# Fitting a helical minibinder to a DUF2795 surface

This site posed a problem of mixed chemistry. Small nonpolar patches lay among amides, charges of both signs and a stretch of loop, so a binder had to cover the greasy parts without stranding the polar ones. The target was a DUF2795 domain-containing protein from Pseudonocardiaceae, and the binder was a 67-residue miniprotein. Every structure and outcome here came from computation, with no experiment behind it.

Target sequence: MRELPVPLMGDRTSAGGRAGYYRAMTVNPIQVQKFLSGVDYPATKDDIVDTAQAQGADDDLLEVLRNLPMDQFDSPNDVSEAIGKLNDQ

Starting binder: PKISVEEFEKLYEENKDSRDKFARELAKKMGAKKKKEIMQYSLVANIYMIYGPEMGIEYLQEVQASQ

Predicted structure:
Amino acid sequence: MRELPVPLMGDRTSAGGRAGYYRAMTVNPIQVQKFLSGVDYPATKDDIVDTAQAQGADDDLLEVLRNLPMDQFDSPNDVSEAIGKLNDQ
Amino acid sequence: PKISVEEFEKLYEENKDSRDKFARELAKKMGAKKKKEIMQYSLVANIYMIYGPEMGIEYLQEVQASQ
């Protein structure tokens, strides 16, 4: 069931090289929330991304945040819920 | 003010009909008084309910260790 088709295009660079999709699947909410510990809610997506970057988040995590489906977050729970929707199990 | 994994999961089963209720009951059980503590346990409850027990328990243990 978790045996998803492997995008062959990413095979040369790394297995599962669909950058946004696989990076979202590998980022867990605990790591995200650690990088967002300084955010004052309510916050915009730009606030979220800027804070994570300032806290030292890598480009993979920043790309996950940029791809979240909403632009405003009222609490840290909204961020974790949005990431869960990207991973939709 | 520690909770075992077994007690945490029991609290979830008793309150799983509402994320808000589970979050509040967890914070109450842990004796969280400051808003930062309450927010951290609310997030633990949400992560458990959204991402499942492995992720939620991992975060629970991190939050408890930081007290």
């Amino acid at each position: 069931m978790r045996e998803l088709p492997v995008p062959l295009m990413g095979d040369r660079t790394s297995a599962g090289g669909r950058a946004g999709y696989y990076r979202a699947m590998t980022v867990n909410p605990i790591q995200v929330q650690k990088f967002l510990s300084g955010v004052d809610y309510p916050a915009t997506k730009d606030d979220i991304v800027d804070t994570a970057q300032a806290q030292g988040a890598d480009d993979d995590l920043l790309e996950v945040l940029r791809n979240l489906p909403m632009d405003q977050f009222d609490s840290p729970n909204d961020v974790s819920e949005a990431i869960g929707k990207l991973n939709d199990q | 003010p520690k909770i075992s994994v077994e007690e945490f999961e029991k609290l979830y089963e008793e309150n799983k009909d509402s994320r808000d209720k589970f979050a509040r009951e967890l914070a109450k059980k842990m004796g969280a008084k400051k808003k930062k503590e309450i927010m951290q346990y609310s997030l633990v409850a949400n992560i458990y309910m959204i991402y499942g027990p492995e992720m939620g328990i991992e975060y629970l243990q991190e939050v408890q260790a930081s007290q």

In the starting model, binder helix 3 lay against the target from Pro76 to Gly84, and helix 4 met the target's Pro29, Ile30 and Lys34. Each mutant was built on the best design so far, called the baseline, and compared with it.

## The face of helix 3

The first mutant had tryptophan in place of Ile50, a binder residue that rested against the target's Glu81. When it came to predicted binding, this mutant did worse. It could not be placed on the target with confidence, perhaps because the broad indole ring needed more room than the spot offered.

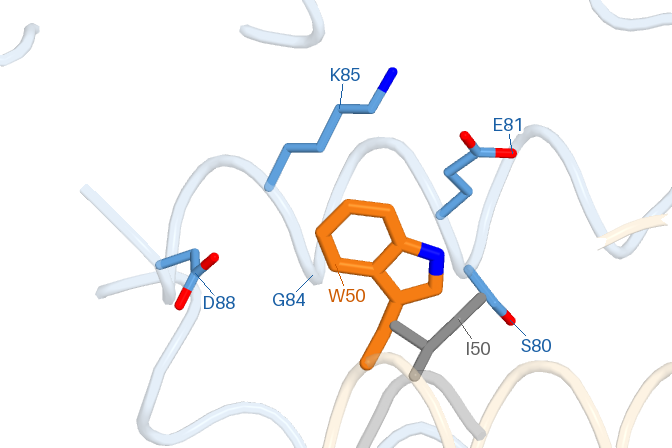
Tryptophan in place of Ile50 near target Ser80, Glu81 and Gly84, with the old side chain gray, the new one orange and the target's residues blue. The close-ups each come from a single predicted structure, whose polar contacts are dashed; the description keeps to bonds found in a majority of the models.

The next mutant combined glutamate in place of Met39, which lay on target Pro76, with alanine in place of Ile50, the neighbor of target Glu81. Swapping these in left the binder predicted to bind about as well as the baseline, and neither was kept. Glu39 still lay on the proline, but Ala50 had no lasting contact, and binder Tyr51 stopped packing against target Ser80. Meanwhile, binder Lys35 and Lys36 hydrogen-bonded to the target backbone at Tyr41 and Val39, respectively, and Lys36 paired with target Asp40. Gains at this loop may have offset the lost packing.

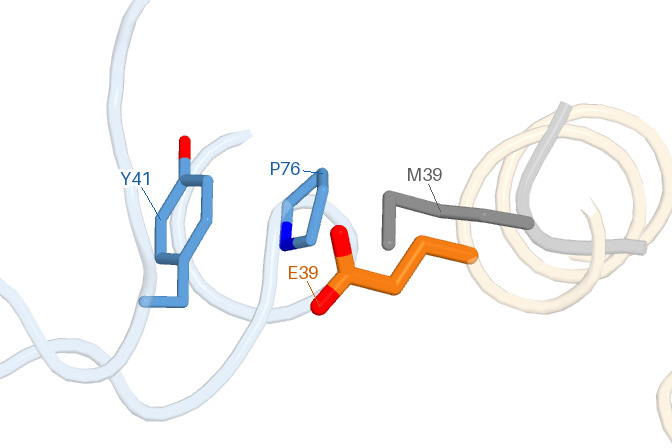
Glutamate in place of Met39, with target Tyr41 and Pro76.

Alanine then went in place of Leu43, which sat against the target's Gln33 and Pro76. With this change, the modelled complex seemed more tightly bound, and the mutant became the baseline. The binder shifted, and the backbone of Ala43 formed a hydrogen bond to target Asn77. Binder Lys35 reached the backbone of target Tyr41, Met39 settled against that tyrosine, and Lys36 made a salt bridge with target Asp40, although Tyr51 lost its packing on target Ser80. Removing the leucine's bulk probably let the helix reseat and engage the loop.

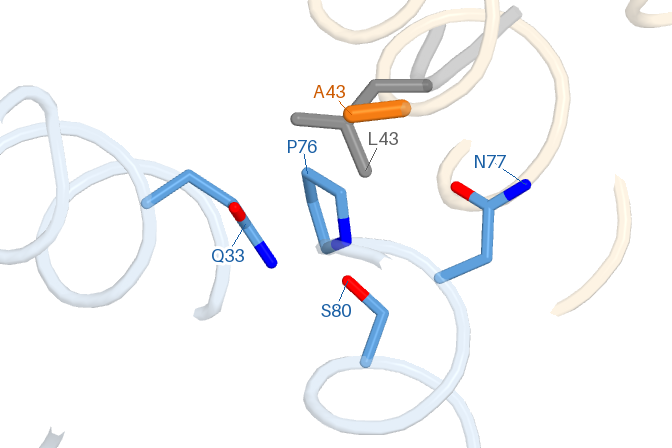
Alanine in place of Leu43, among target Gln33, Pro76, Asn77 and Ser80.

## Helix 4 and the tyrosines

One mutant carried asparagine in place of Arg19, which by now only grazed target Glu81, and glutamine in place of Glu62, which formed a salt bridge with target Lys34. For this pair, predicted binding persisted about unchanged, so the baseline stayed. Asn19 had no regular partner, and Gln62 just brushed target Ile30 and Lys34. Either the salt bridge mattered little here, or one change compensated for the other.

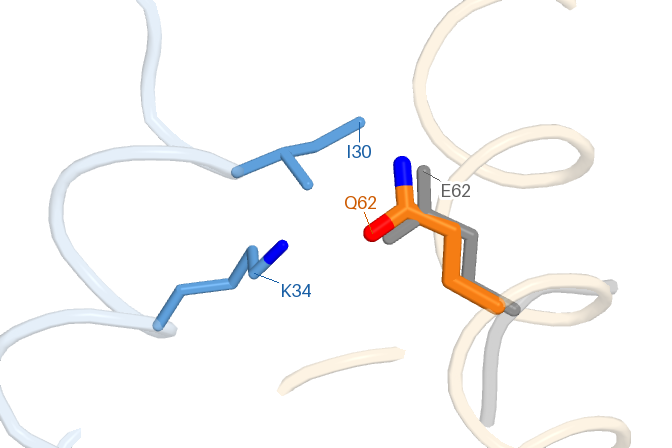
Glutamine in place of Glu62, beside target Ile30 and Lys34.

Next came glutamine in place of Tyr59, whose ring lay across the target's Ile30 and Gln33. In the calculations, this mutant bound far less favorably than the baseline. No reliable binding arrangement emerged. A flexible, polar amide was presumably a poor substitute for a flat ring over the isoleucine.

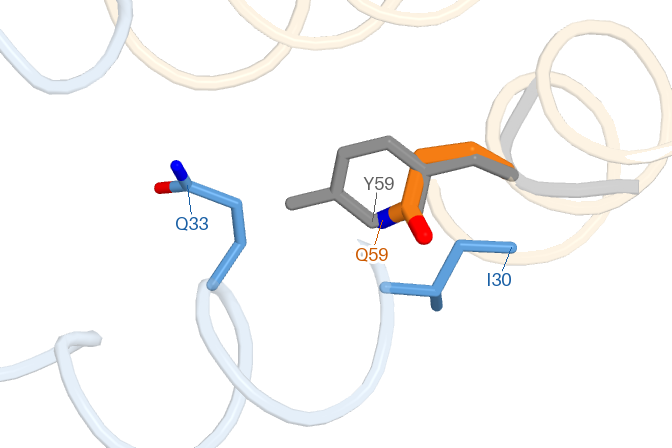
Glutamine in place of Tyr59, overlaid on the baseline pose with target Ile30 and Gln33.

Phenylalanine in place of Tyr59 altered the same contact with target Ile30 and Gln33. This change was likely a wash for predicted binding, and tyrosine was retained. Phe59 covered the same target residues. Since the side chains differ only by a hydroxyl, the ring appeared to be the useful part.

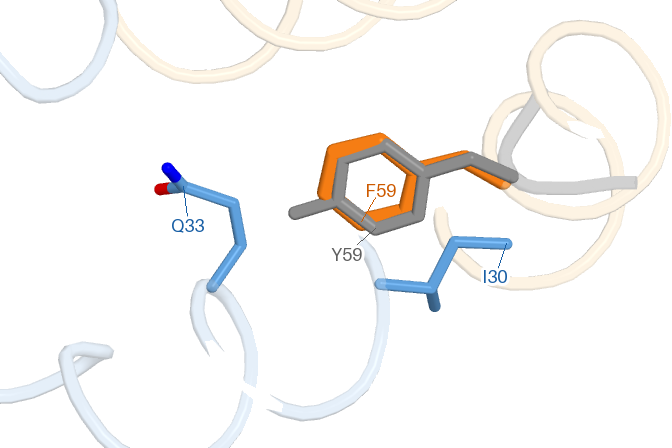
Phenylalanine in place of Tyr59, with target Ile30 and Gln33.

Both tyrosines were then changed together, with arginine in place of Tyr51 and tryptophan in place of Tyr59. Tyr51 had leaned on target Pro29 and hydrogen-bonded to the backbone of Ser80 and Gly84, while Tyr59 had covered target Ile30 and Gln33. As for binding, the prediction got much worse. The model gave no dependable placement. A charge at 51, extra bulk at 59, or both could have been responsible.

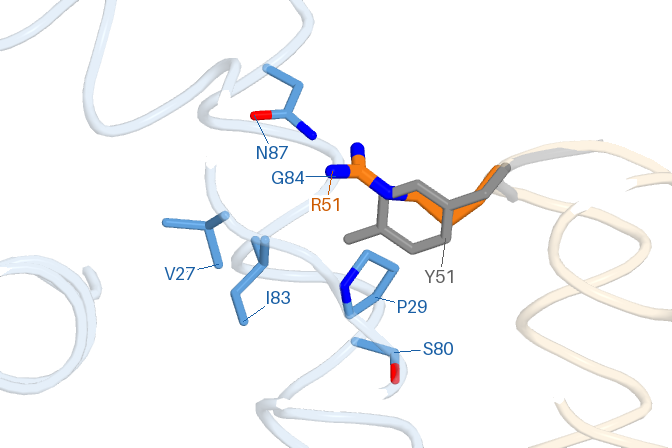
Arginine in place of Tyr51, overlaid on the baseline pose near target Pro29, Ser80, Ile83 and Gly84.

Asparagine went in place of Glu62, the salt-bridge partner of target Lys34. With it swapped in, the design ended up a weaker predicted binder. Asn62 made only a glancing contact with target Ile30. Lost charge pairing was a plausible cause, though the earlier glutamine had also been neutral. That longer side chain still reached the lysine, and its accompanying change at 19 may have masked a cost.

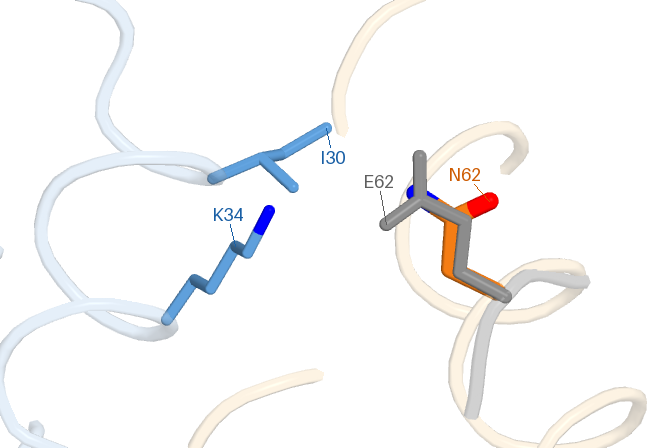
Asparagine in place of Glu62, near target Ile30 and Lys34.

## Around target Asn77 and Glu81

Glutamate was put in place of Arg19, the helix 2 residue in marginal contact with target Glu81. With this charge reversal, the computed complex seemed far more tightly bound, and the mutant became the baseline, carrying Glu19 and Ala43. The new carboxylate sat close to target Glu81, where like charges would ordinarily repel. The contacts did not explain the gain.

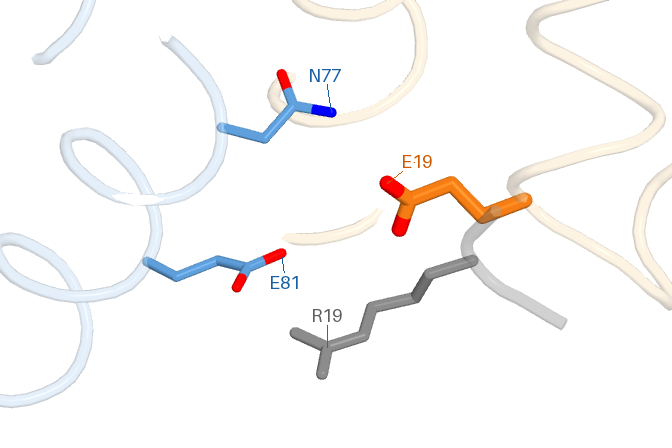
Glutamate in place of Arg19, with target Asn77 and Glu81.

The following mutant had lysine in place of Asn46, which nestled against target Asn77 and hydrogen-bonded to target Glu81. For this mutant, predicted binding deteriorated sharply. Its position on the target became uncertain. Although lysine could in principle pair with the glutamate, it was probably too long for a spot where a compact amide had suited both neighbors.

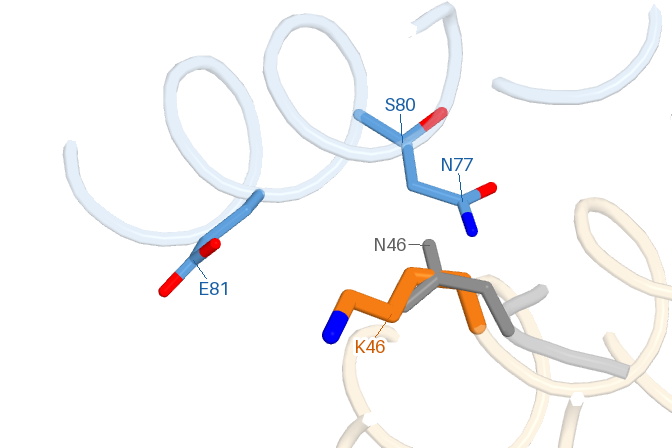
Lysine in place of Asn46, among target Asn77, Ser80 and Glu81.

Glycine in place of Ser42 was combined with histidine in place of Tyr59. The serine had hydrogen-bonded to target Asn77, and the tyrosine had lain on target Ile30 and Gln33. In the modelling, this mutant bound much less favorably than the baseline. No trustworthy complex was found. Glycine removed a hydroxyl and tends to loosen helices, while histidine offered a smaller, more polar ring, so either could have done the damage.

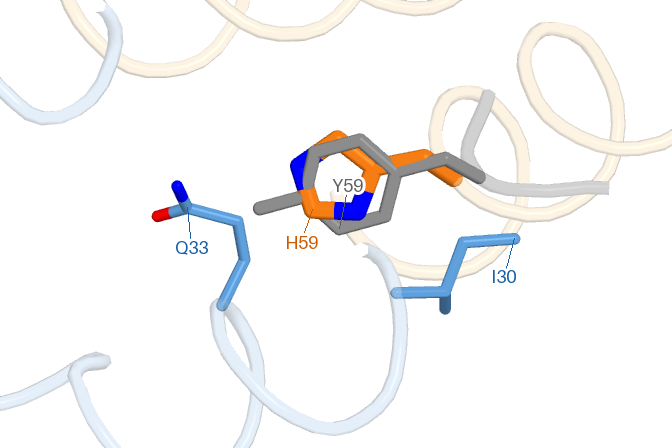
Histidine in place of Tyr59, overlaid on the baseline pose with target Ile30 and Gln33.

Valine in place of Ile50 took one carbon from the side chain resting on target Glu81. The prediction marked this as a likely setback. Val50 hardly reached the glutamate, suggesting that isoleucine's extra length was useful. Alanine had been tolerated here, but on an earlier baseline and alongside another change and new loop contacts.

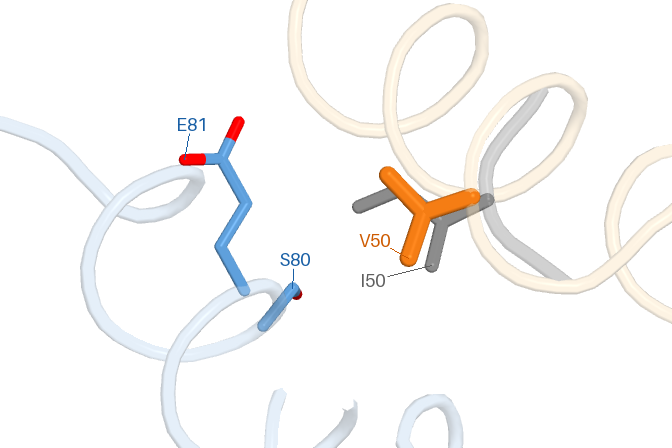
Valine in place of Ile50, beside target Ser80 and Glu81.

## The end of helix 3 and the flanking contacts

Arginine in place of Tyr51 was next paired with serine in place of Glu62. In this baseline, Tyr51 lay against target Pro29, Ser80 and Gly84 and hydrogen-bonded to the backbone of the latter two, while Glu62 paired with target Lys34. When it came to this combination, predicted binding got far worse. The binder found no convincing pose. Both mutants containing Arg51 had fared very poorly, which cast suspicion on it, but it was never tried alone, and shortening residue 62 had already carried a cost.

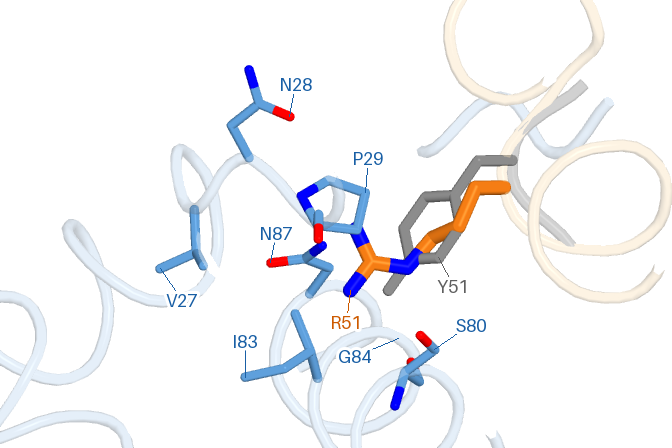
Arginine in place of Tyr51, overlaid on the baseline pose near target Asn28, Pro29, Ser80 and Gly84.

Another mutant had histidine in place of Glu19, which sat near target Glu81, and glutamine in place of Lys36, which formed a salt bridge with target Asp40. Swapping in both gave a much weaker predicted binder. His19 had no persistent contact, and Gln36 only skimmed target Ser37. The mutant had given up both the favorable glutamate and the charge pair at the loop, and their shares of the loss could not be separated.

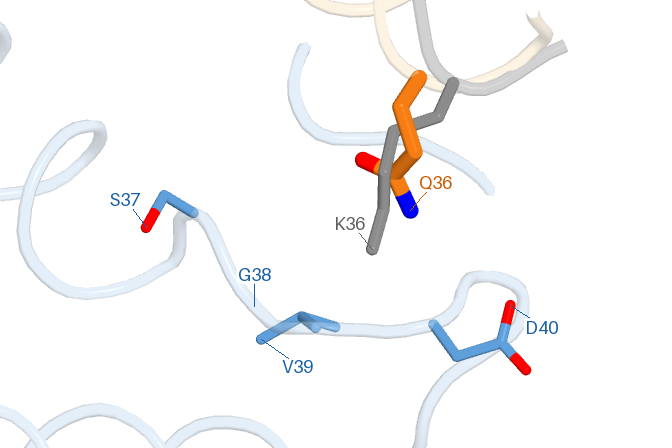
Glutamine in place of Lys36, along target Ser37, Gly38, Val39 and Asp40.

Threonine went in place of Ile50, again at the contact with target Glu81. With threonine, the modelled complex seemed far more loosely bound. Thr50 touched target Ser80 and Glu81 only faintly. Threonine is about the size of valine but has a hydroxyl instead of one methyl, so the larger loss suggested that polarity added to the cost of shortening.

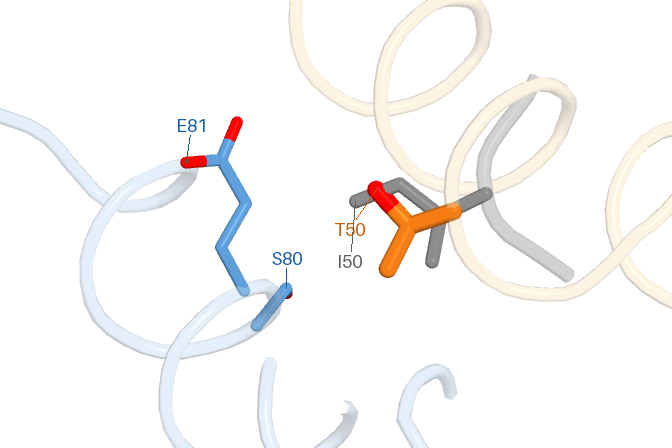
Threonine in place of Ile50, beside target Ser80 and Glu81.

Arginine in place of Lys10 was combined with glutamate in place of Met39. Lys10, on helix 1, had no regular target contact, while Met39 lay against target Tyr41 and Pro76. For this mutant, predicted binding improved, and both changes were kept. Arg10 had no lasting contact either. Glu39 stayed on the proline but left the tyrosine, and binder Lys36 gained a hydrogen bond to the backbone of target Val39. That bond had also appeared in the earlier Glu39 mutant, hinting that glutamate helped position the lysine, though neither change was tested alone.

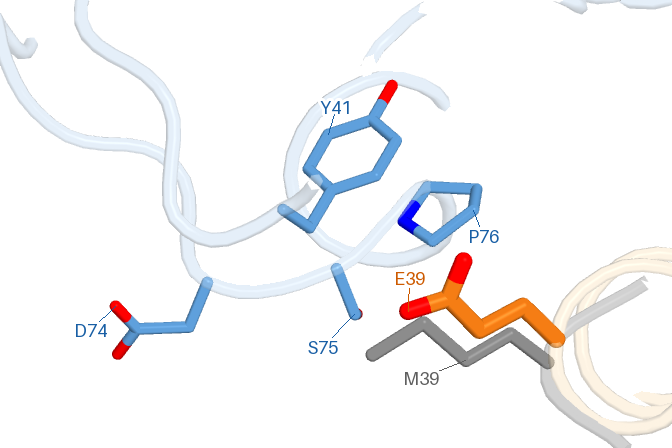
Glutamate in place of Met39, with target Tyr41, Asp74, Ser75 and Pro76.

## What this target wants from a binder

That last mutant was the best design, carrying Arg10, Glu19, Glu39 and Ala43. Its interface was modelled with confidence, and it was predicted to bind far better than the starting design.

Final binder: PKISVEEFERLYEENKDSEDKFARELAKKMGAKKKKEIEQYSAVANIYMIYGPEMGIEYLQEVQASQ

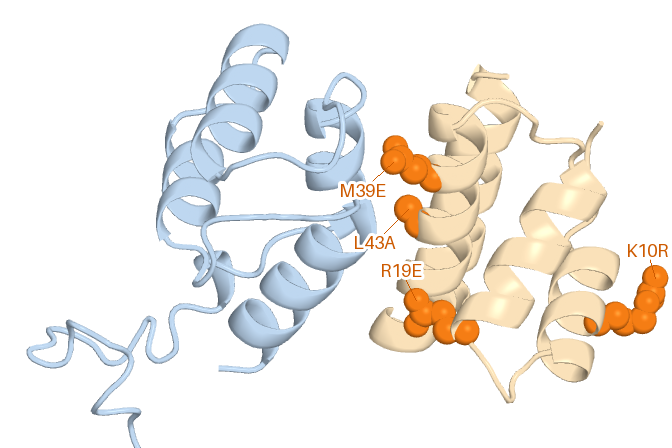
The whole final complex, with the target pale blue, the binder pale orange and the side chains that differ from the start as orange spheres.

The predictions favored a tyrosine or phenylalanine ring at binder position 59 over target Ile30 and Gln33, flanked by the untested Met55 and Glu58. Every favored design kept Tyr51, with its ring on target Pro29 and hydrogen bonds to the backbone of Ser80 and Gly84. Along helix 3, the models preferred a small residue at 43, a compact amide at 46 and nonpolar isoleucine at 50, with Ser42 retained as a partner for target Asn77.

At the edges, the best model used binder Lys35 and Lys36 to hold the target loop from Val39 to Tyr41, Glu39 against target Pro76, and Glu62 opposite target Lys34. Glutamate at 19 was strongly favored, for reasons the contacts left open.

The predictions argued against leucine at 43, lysine at 46, tryptophan, valine or threonine at 50, glutamine at 59 and asparagine at 62. Arginine at 51 was also suspect, though only on the evidence of paired changes.